# Editing a nanobody against an ABM domain-containing protein

Target, an ABM domain-containing protein: MILEVAVLDVIAGRTPQFEINFNMAKKLISSIEGFADLQLQRCLEQPNRYILLVNWDTLESHTTGFRQSAVYQEWKKLLHEFYNPFPVVQHYELINEA

Starting nanobody: QVQLQESGGGLVQAGGSLRLSCAASGISVSEYNAAWYRQTPGKQRERIAIIYLSGNTYYVDSVKGRFTISRDDAKNTMYLQMNSLIPEDTAVYYCNLIRYAYGRLGDFWGRGTQVTVSS

A model of the two together, with the target as the first chain:
Amino acid sequence: MILEVAVLDVIAGRTPQFEINFNMAKKLISSIEGFADLQLQRCLEQPNRYILLVNWDTLESHTTGFRQSAVYQEWKKLLHEFYNPFPVVQHYELINEA
Amino acid sequence: QVQLQESGGGLVQAGGSLRLSCAASGISVSEYNAAWYRQTPGKQRERIAIIYLSGNTYYVDSVKGRFTISRDDAKNTMYLQMNSLIPEDTAVYYCNLIRYAYGRLGDFWGRGTQVTVSS
Repeated sequence: MILEVAVLDVIAGRTPQFEINFNMAKKLISSIEGFADLQLQRCLEQPNRYILLVNWDTLESHTTGFRQSAVYQEWKKLLHEFYNPFPVVQHYELINEA
Repeated sequence: QVQLQESGGGLVQAGGSLRLSCAASGISVSEYNAAWYRQTPGKQRERIAIIYLSGNTYYVDSVKGRFTISRDDAKNTMYLQMNSLIPEDTAVYYCNLIRYAYGRLGDFWGRGTQVTVSS
């Protein structure tokens, strides 16, 4: 299980439409084999900031499977217009849990 | 017209078993990823099991080892076998067929069936 993490800075005033579009986008990504789950969390200190957490069975499910899919092209159309700046995406493996 | 219809829900004692069925019409179960979701009041719907077109399956940890997703292409039906039920499994259960292909998202839902697990 690999965790994709992205901090999303949404253009001021665009967060309601971003959240609406995200409801469609989450359906698209959930259709990809290797997708496990996601959370979209809103930053309490910065109301235009979110964190996206996506669990994948393998790194390649995200970087190859999703990123090279027709689904990813639709994901970009739904979401990329809202970001300023574009997020840095990083991947994490579980080292410890309680 | 696409229609998904769940059956097999109801009241069951903790430790018991239920088998949910989802019969499809106007659509072929074999052409989609097939999933079960559940929802408790005040919470968002949670995908708990999926069987992909590849035949590979995924389960969330809370049901892994207790629940089994399957499909029968000849009957155009998908199933969820639920064993060792606990009160926390009480929810409305929904079947879902989903696939993005040819520039279109197919995303179809049943109406839901109530499962209630008493202690």

The nanobody's CDR3 lies against helical target residues K27, L28, S31, A70, V71 and E74. Its CDR2 meets target E33 in a loop and A36 on a strand, while its N33 (CDR1) and R47 (framework) hydrogen-bond to the target backbone.

All structures and outcomes here are computed from models of the interface rather than measured. Each mutant is compared with the parent sequence, meaning the best design so far, and edits carry forward only where stated.

## CDR3 at the K27–S31 helix

I98W is predicted to be severely damaging. Binder I98 rests against target K27 and S31, but with tryptophan there is no reliably modelled complex. The large indole may not fit the space that isoleucine occupies.

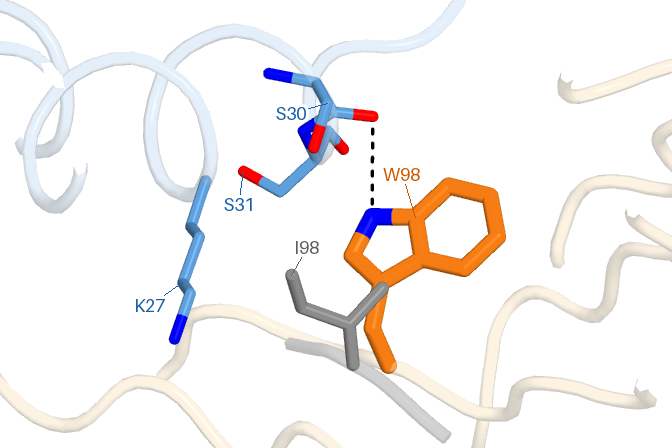
I98W beside target K27, S30 and S31, with the old side chain gray, the new one orange and target residues blue. Throughout, dashed lines are the polar contacts of just the one model drawn; the discussion ignores those that don't recur across predictions.

L105I ranks far lower than the parent sequence. Binder L105 touches target L28, and isoleucine keeps that contact while adding K27, so the contacts don't explain the drop. Branching closer to the backbone may suit this loop poorly.

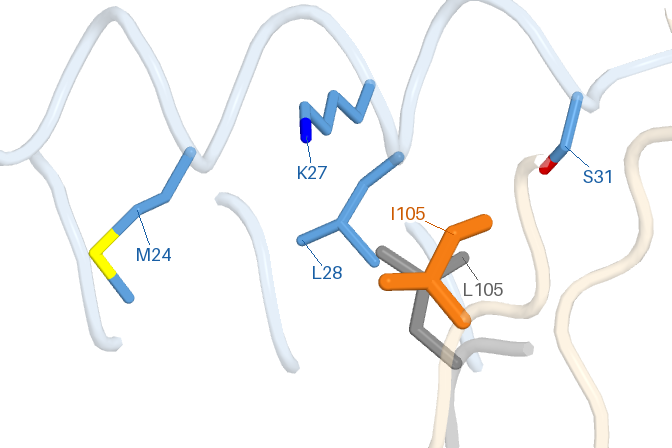
L105I with target M24, K27, L28 and S31.

## CDR2 around the target loop

With I50L, predicted affinity falls sharply. Binder I50 only grazes target S30, leucine grazes F35 instead, and binder Y52 gains a hydrogen bond to the target's G34 backbone. None of this accounts for the loss, though I50 might help support CDR2's shape.

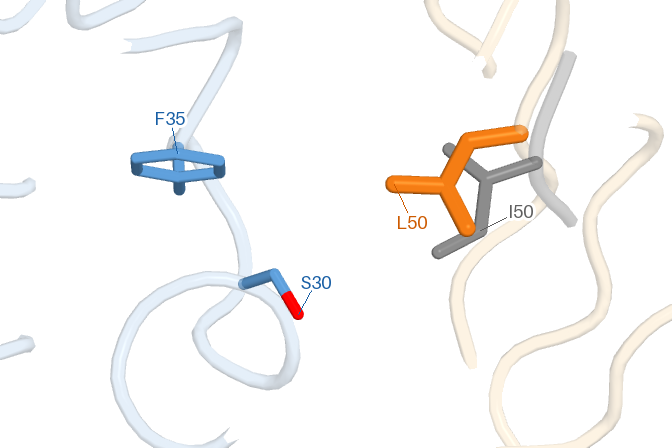
I50L near target S30 and F35.

N56K is predicted to be tolerated, ranking about level, and is not kept. Lysine still touches target E33 but trades asparagine's hydrogen bond there for a salt bridge to target D57. Binder Y52, Y58 and L105 gain contacts with target G34, M1 and K27 respectively, while binder D107 loses its salt bridge to K27. The gains and losses plausibly cancel.

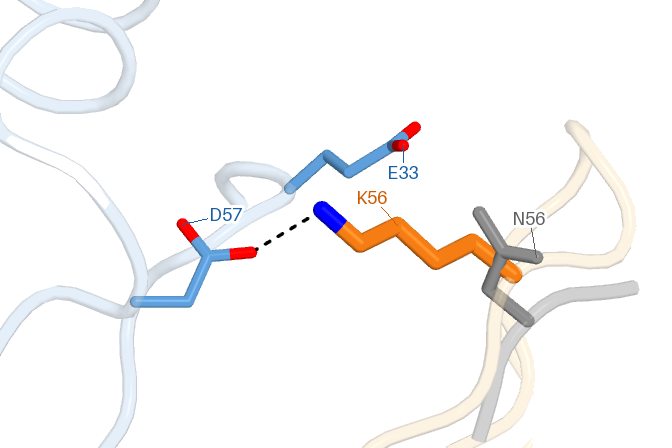
N56K with target E33 and D57.

## CDR3 across the helices

I98D is predicted to impair binding severely. Binder I98's packing against target K27 and S31 gives way to an uncertain binding mode. Aspartate might seem a partner for that lysine, but stripping water from a short, charged side chain probably costs too much.

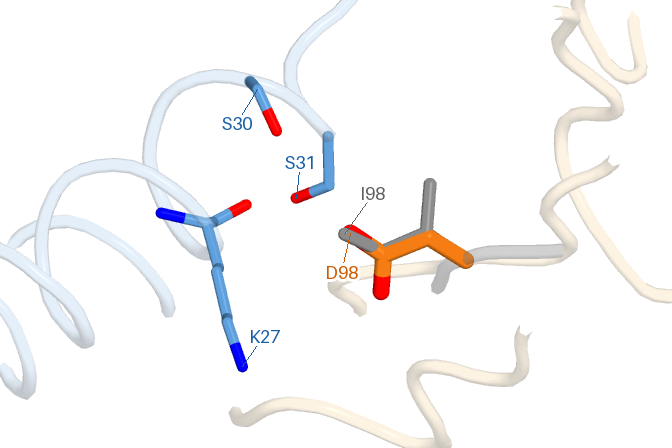
I98D overlaid on the parent's pose, with target K27, S30 and S31.

The Y100K mutant ranks far lower. Binder Y100 spans target L28, A70, V71 and E74, whereas the mutant cannot be placed with confidence. Any attraction between lysine and E74 apparently fails to replace a broad ring on a largely nonpolar patch.

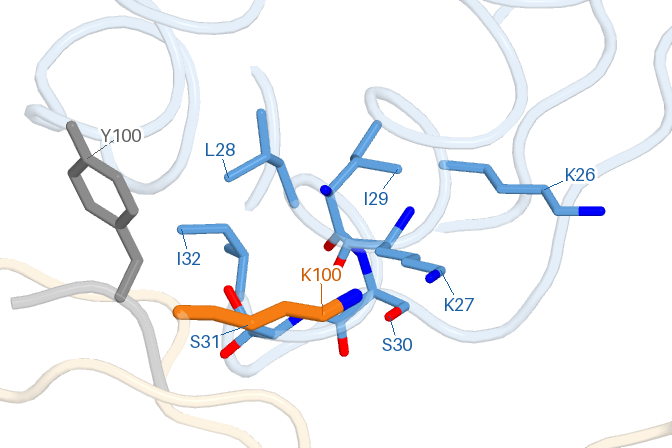
Y100K overlaid on the parent's pose, with target residues K26 through I32.

## The E33–A36 segment and its neighboring helix

Y52P with N56D is predicted to diminish binding greatly. Both original binder residues lie against target E33, with N56 also hydrogen-bonding to it, and the mutant has no dependable docking. Proline could distort CDR2 and aspartate could repel E33, but their effects can't be separated.

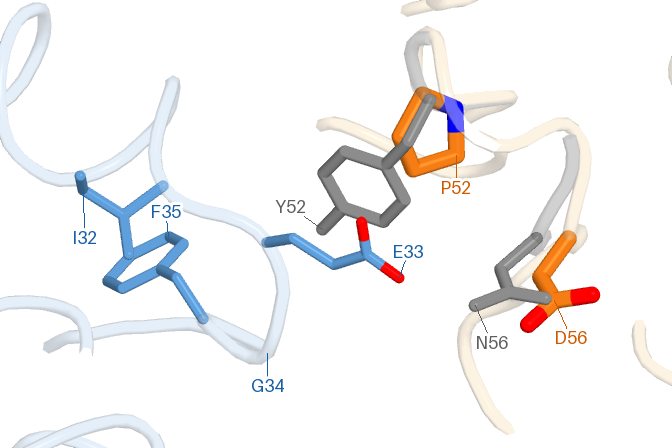
Y52P and N56D overlaid on the parent's pose, with target I32, E33, G34 and F35.

For S54Q plus Y58V, predicted affinity falls steeply. In the parent, binder S54 hydrogen-bonds to target E33 and binder Y58 covers target A36; the mutant's contacts are uncertain. Glutamine may be too long, valine too short, or both.

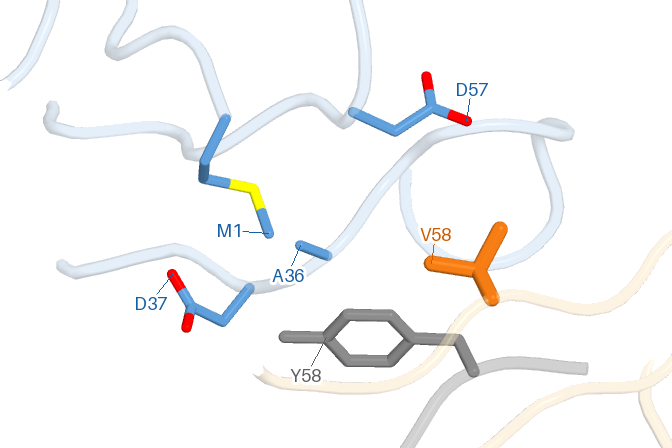
Y58V with target M1, A36, D37 and D57.

Combining Y58P and L105S is predicted to be highly damaging. The edits remove the binder side chains that cover target A36 and L28, and no trustworthy complex emerges. Lost nonpolar packing is a likely cause, perhaps compounded by proline's constraint on the backbone.

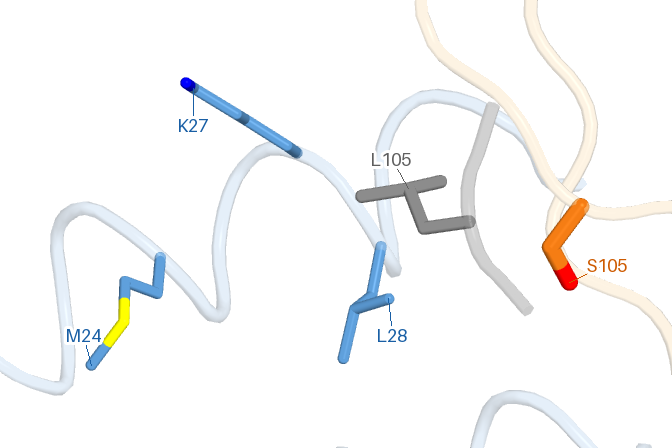
L105S with target M24, K27 and L28.

I98F ranks far below the parent sequence. Phenylalanine keeps this binder position hydrophobic, yet no clear arrangement replaces isoleucine's contact with target K27 and S31. Together with the tryptophan and aspartate results, this suggests that both shape and nonpolar character matter.

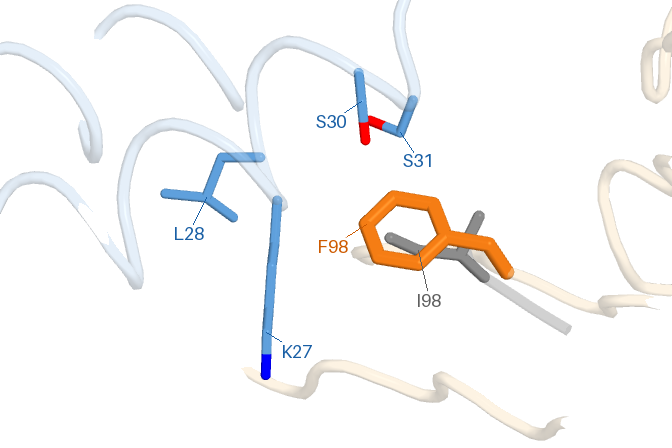
I98F with target K27, L28, S30 and S31.

Y52D is predicted to impair binding heavily. The binder loses the ring lying against target E33, and its placement becomes unreliable. Aspartate offers much less packing surface and probably repels the glutamate too.

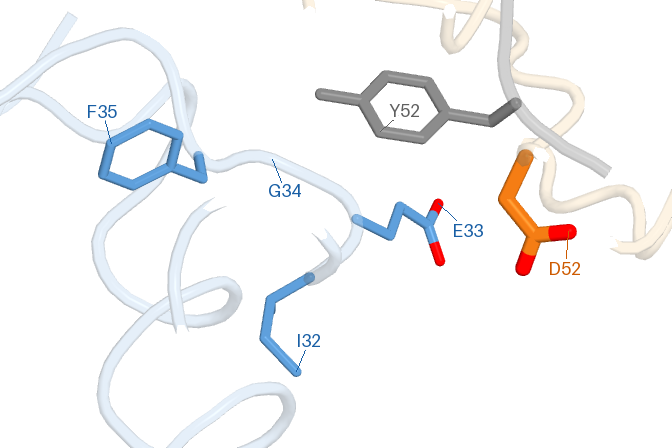
Y52D with target I32, E33, G34 and F35.

With L105F, predicted affinity falls, though less than with isoleucine. The binder's new ring reaches target M24 and K27 as well as leucine's partner, L28. Touching more residues need not mean a better fit, and leucine may simply match this surface more closely.

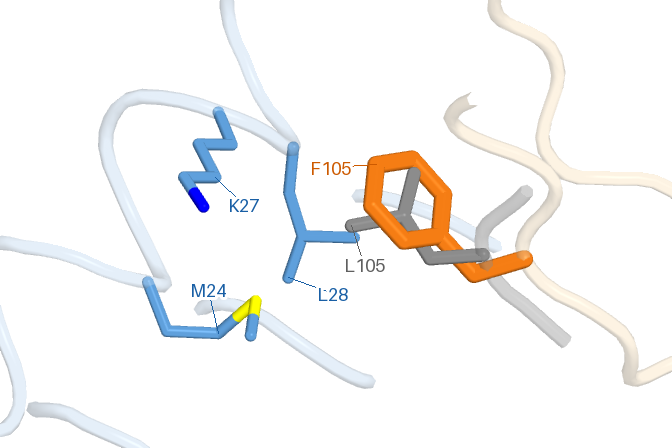
L105F with target M24, K27 and L28.

## Around the rim and center of the site

N33P together with Y58V ranks far lower. Binder N33 normally hydrogen-bonds to the backbone of target S31, which proline cannot do, and valine lacks the ring that covers target A36. The mutant's docking is unresolved. Y58V appears in another poor pair, but never alone, so its share is unknown.

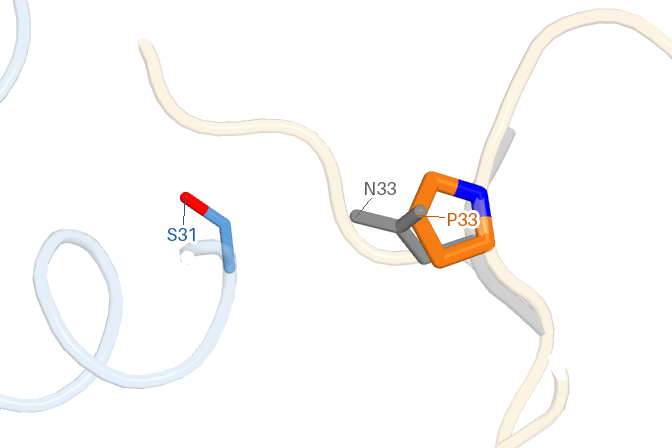
N33P overlaid on the parent's pose, with target S31.

Y52W, S54R and Y100F together are predicted to improve binding, and this mutant becomes the parent sequence. Binder W52 extends tyrosine's contact with target E33 to S31 and I32. Binder R54 replaces a hydrogen bond to E33 with a salt bridge, while F100 retains target L28, A70, V71 and E74 without needing a hydroxyl. Binder Y58 also picks up target M1, and L105 picks up target K27. Broader packing by the indole is a plausible contributor, but no edit is isolated.

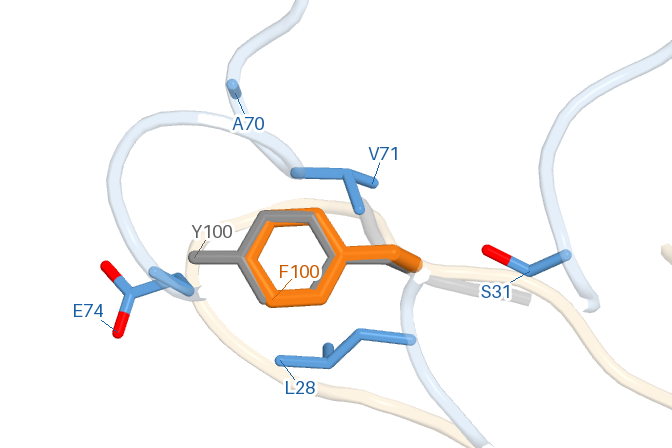
Y100F with target L28, S31, A70, V71 and E74.

N33G with F100L is predicted to be very damaging. Glycine removes the binder side chain that bonds to target S31, leucine removes the ring lying across the helices, and the complex is no longer modelled convincingly. Either loss could be responsible.

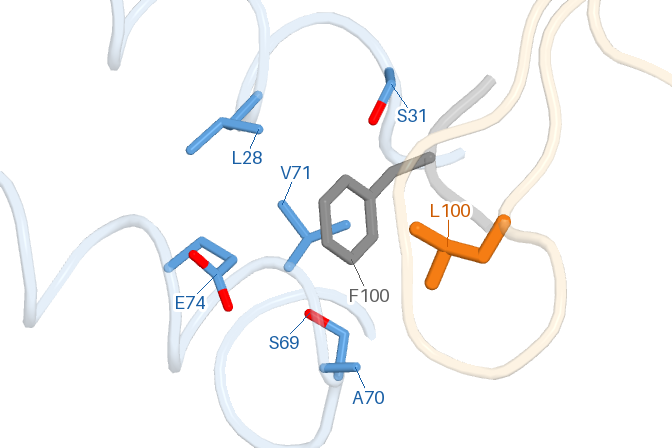
F100L with target L28, S31, A70, V71 and E74.

Y102D is predicted to boost binding and joins the parent sequence. Neither residue at this CDR3 position touches the target consistently, and binder D107 loses its salt bridge to target K27. The contacts leave the gain unexplained; an indirect effect on loop shape is possible.

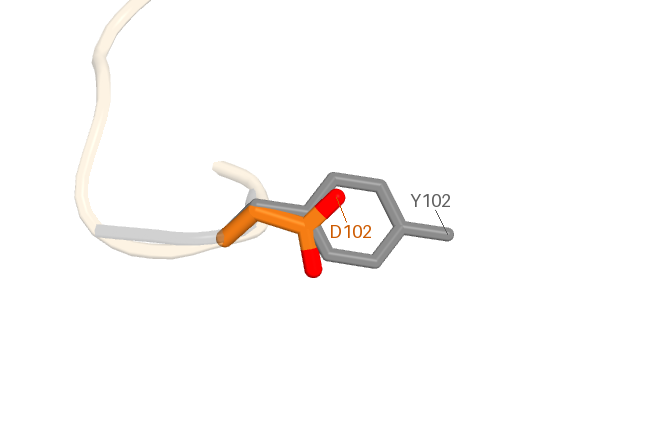
Y102D, with no target residue close enough to draw.

R54S with Y58F ranks higher, and both edits are kept. Binder position 54 returns from a salt bridge to its original hydrogen bond with target E33, so arginine appears dispensable. Binder F58 covers target M1 and A36 as tyrosine does. Dropping the hydroxyl may suit those nonpolar neighbors, though either edit could supply the gain.

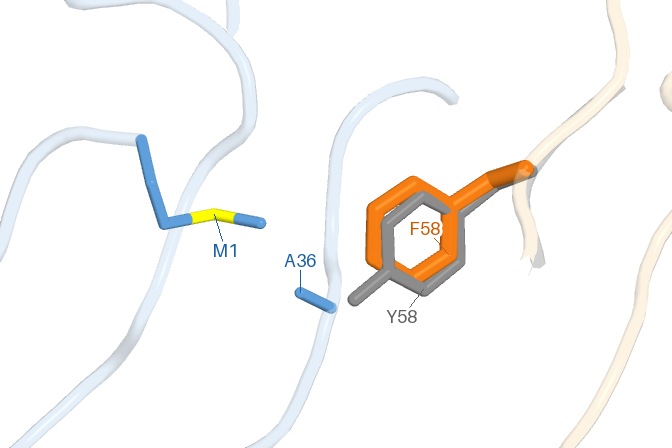
Y58F with target M1 and A36.

## The whole interface

The best design carries Y52W, Y58F, Y100F and Y102D. It ranks far higher than the starting nanobody, and its interface is predicted with confidence.

Final sequence: QVQLQESGGGLVQAGGSLRLSCAASGISVSEYNAAWYRQTPGKQRERIAIIWLSGNTFYVDSVKGRFTISRDDAKNTMYLQMNSLIPEDTAVYYCNLIRFADGRLGDFWGRGTQVTVSS

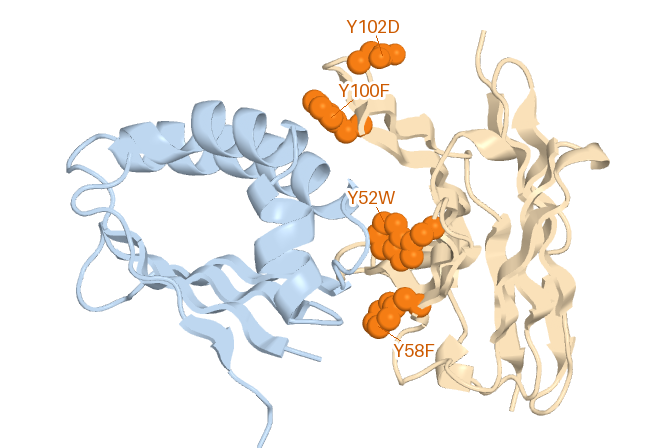
The final complex, with the target pale blue, the binder pale orange and side chains that differ from the start as orange spheres.

Against this target, the predictions favor aromatic binder residues: W52 on target I32 and E33, F58 on M1 and A36, and F100 across L28, A70, V71 and E74. Along the K27–S31 helix they favor specific aliphatic shapes, isoleucine at binder position 98 and leucine at 105. Binder S54 and N56 supply hydrogen bonds to target E33, and binder R47 holds the backbone of target F35. Positive side chains appear acceptable but unnecessary at binder positions 54 and 56. Outside the main contacts, the models prefer binder I50 to leucine and D102 to tyrosine.

In the binder, the predictions disfavor aromatic bulk or aspartate at 98, aspartate at 52, lysine at 100, and isoleucine or phenylalanine at 105. Introducing proline, replacing N33 or removing the ring at 58 also looks risky, although that evidence comes only from paired edits.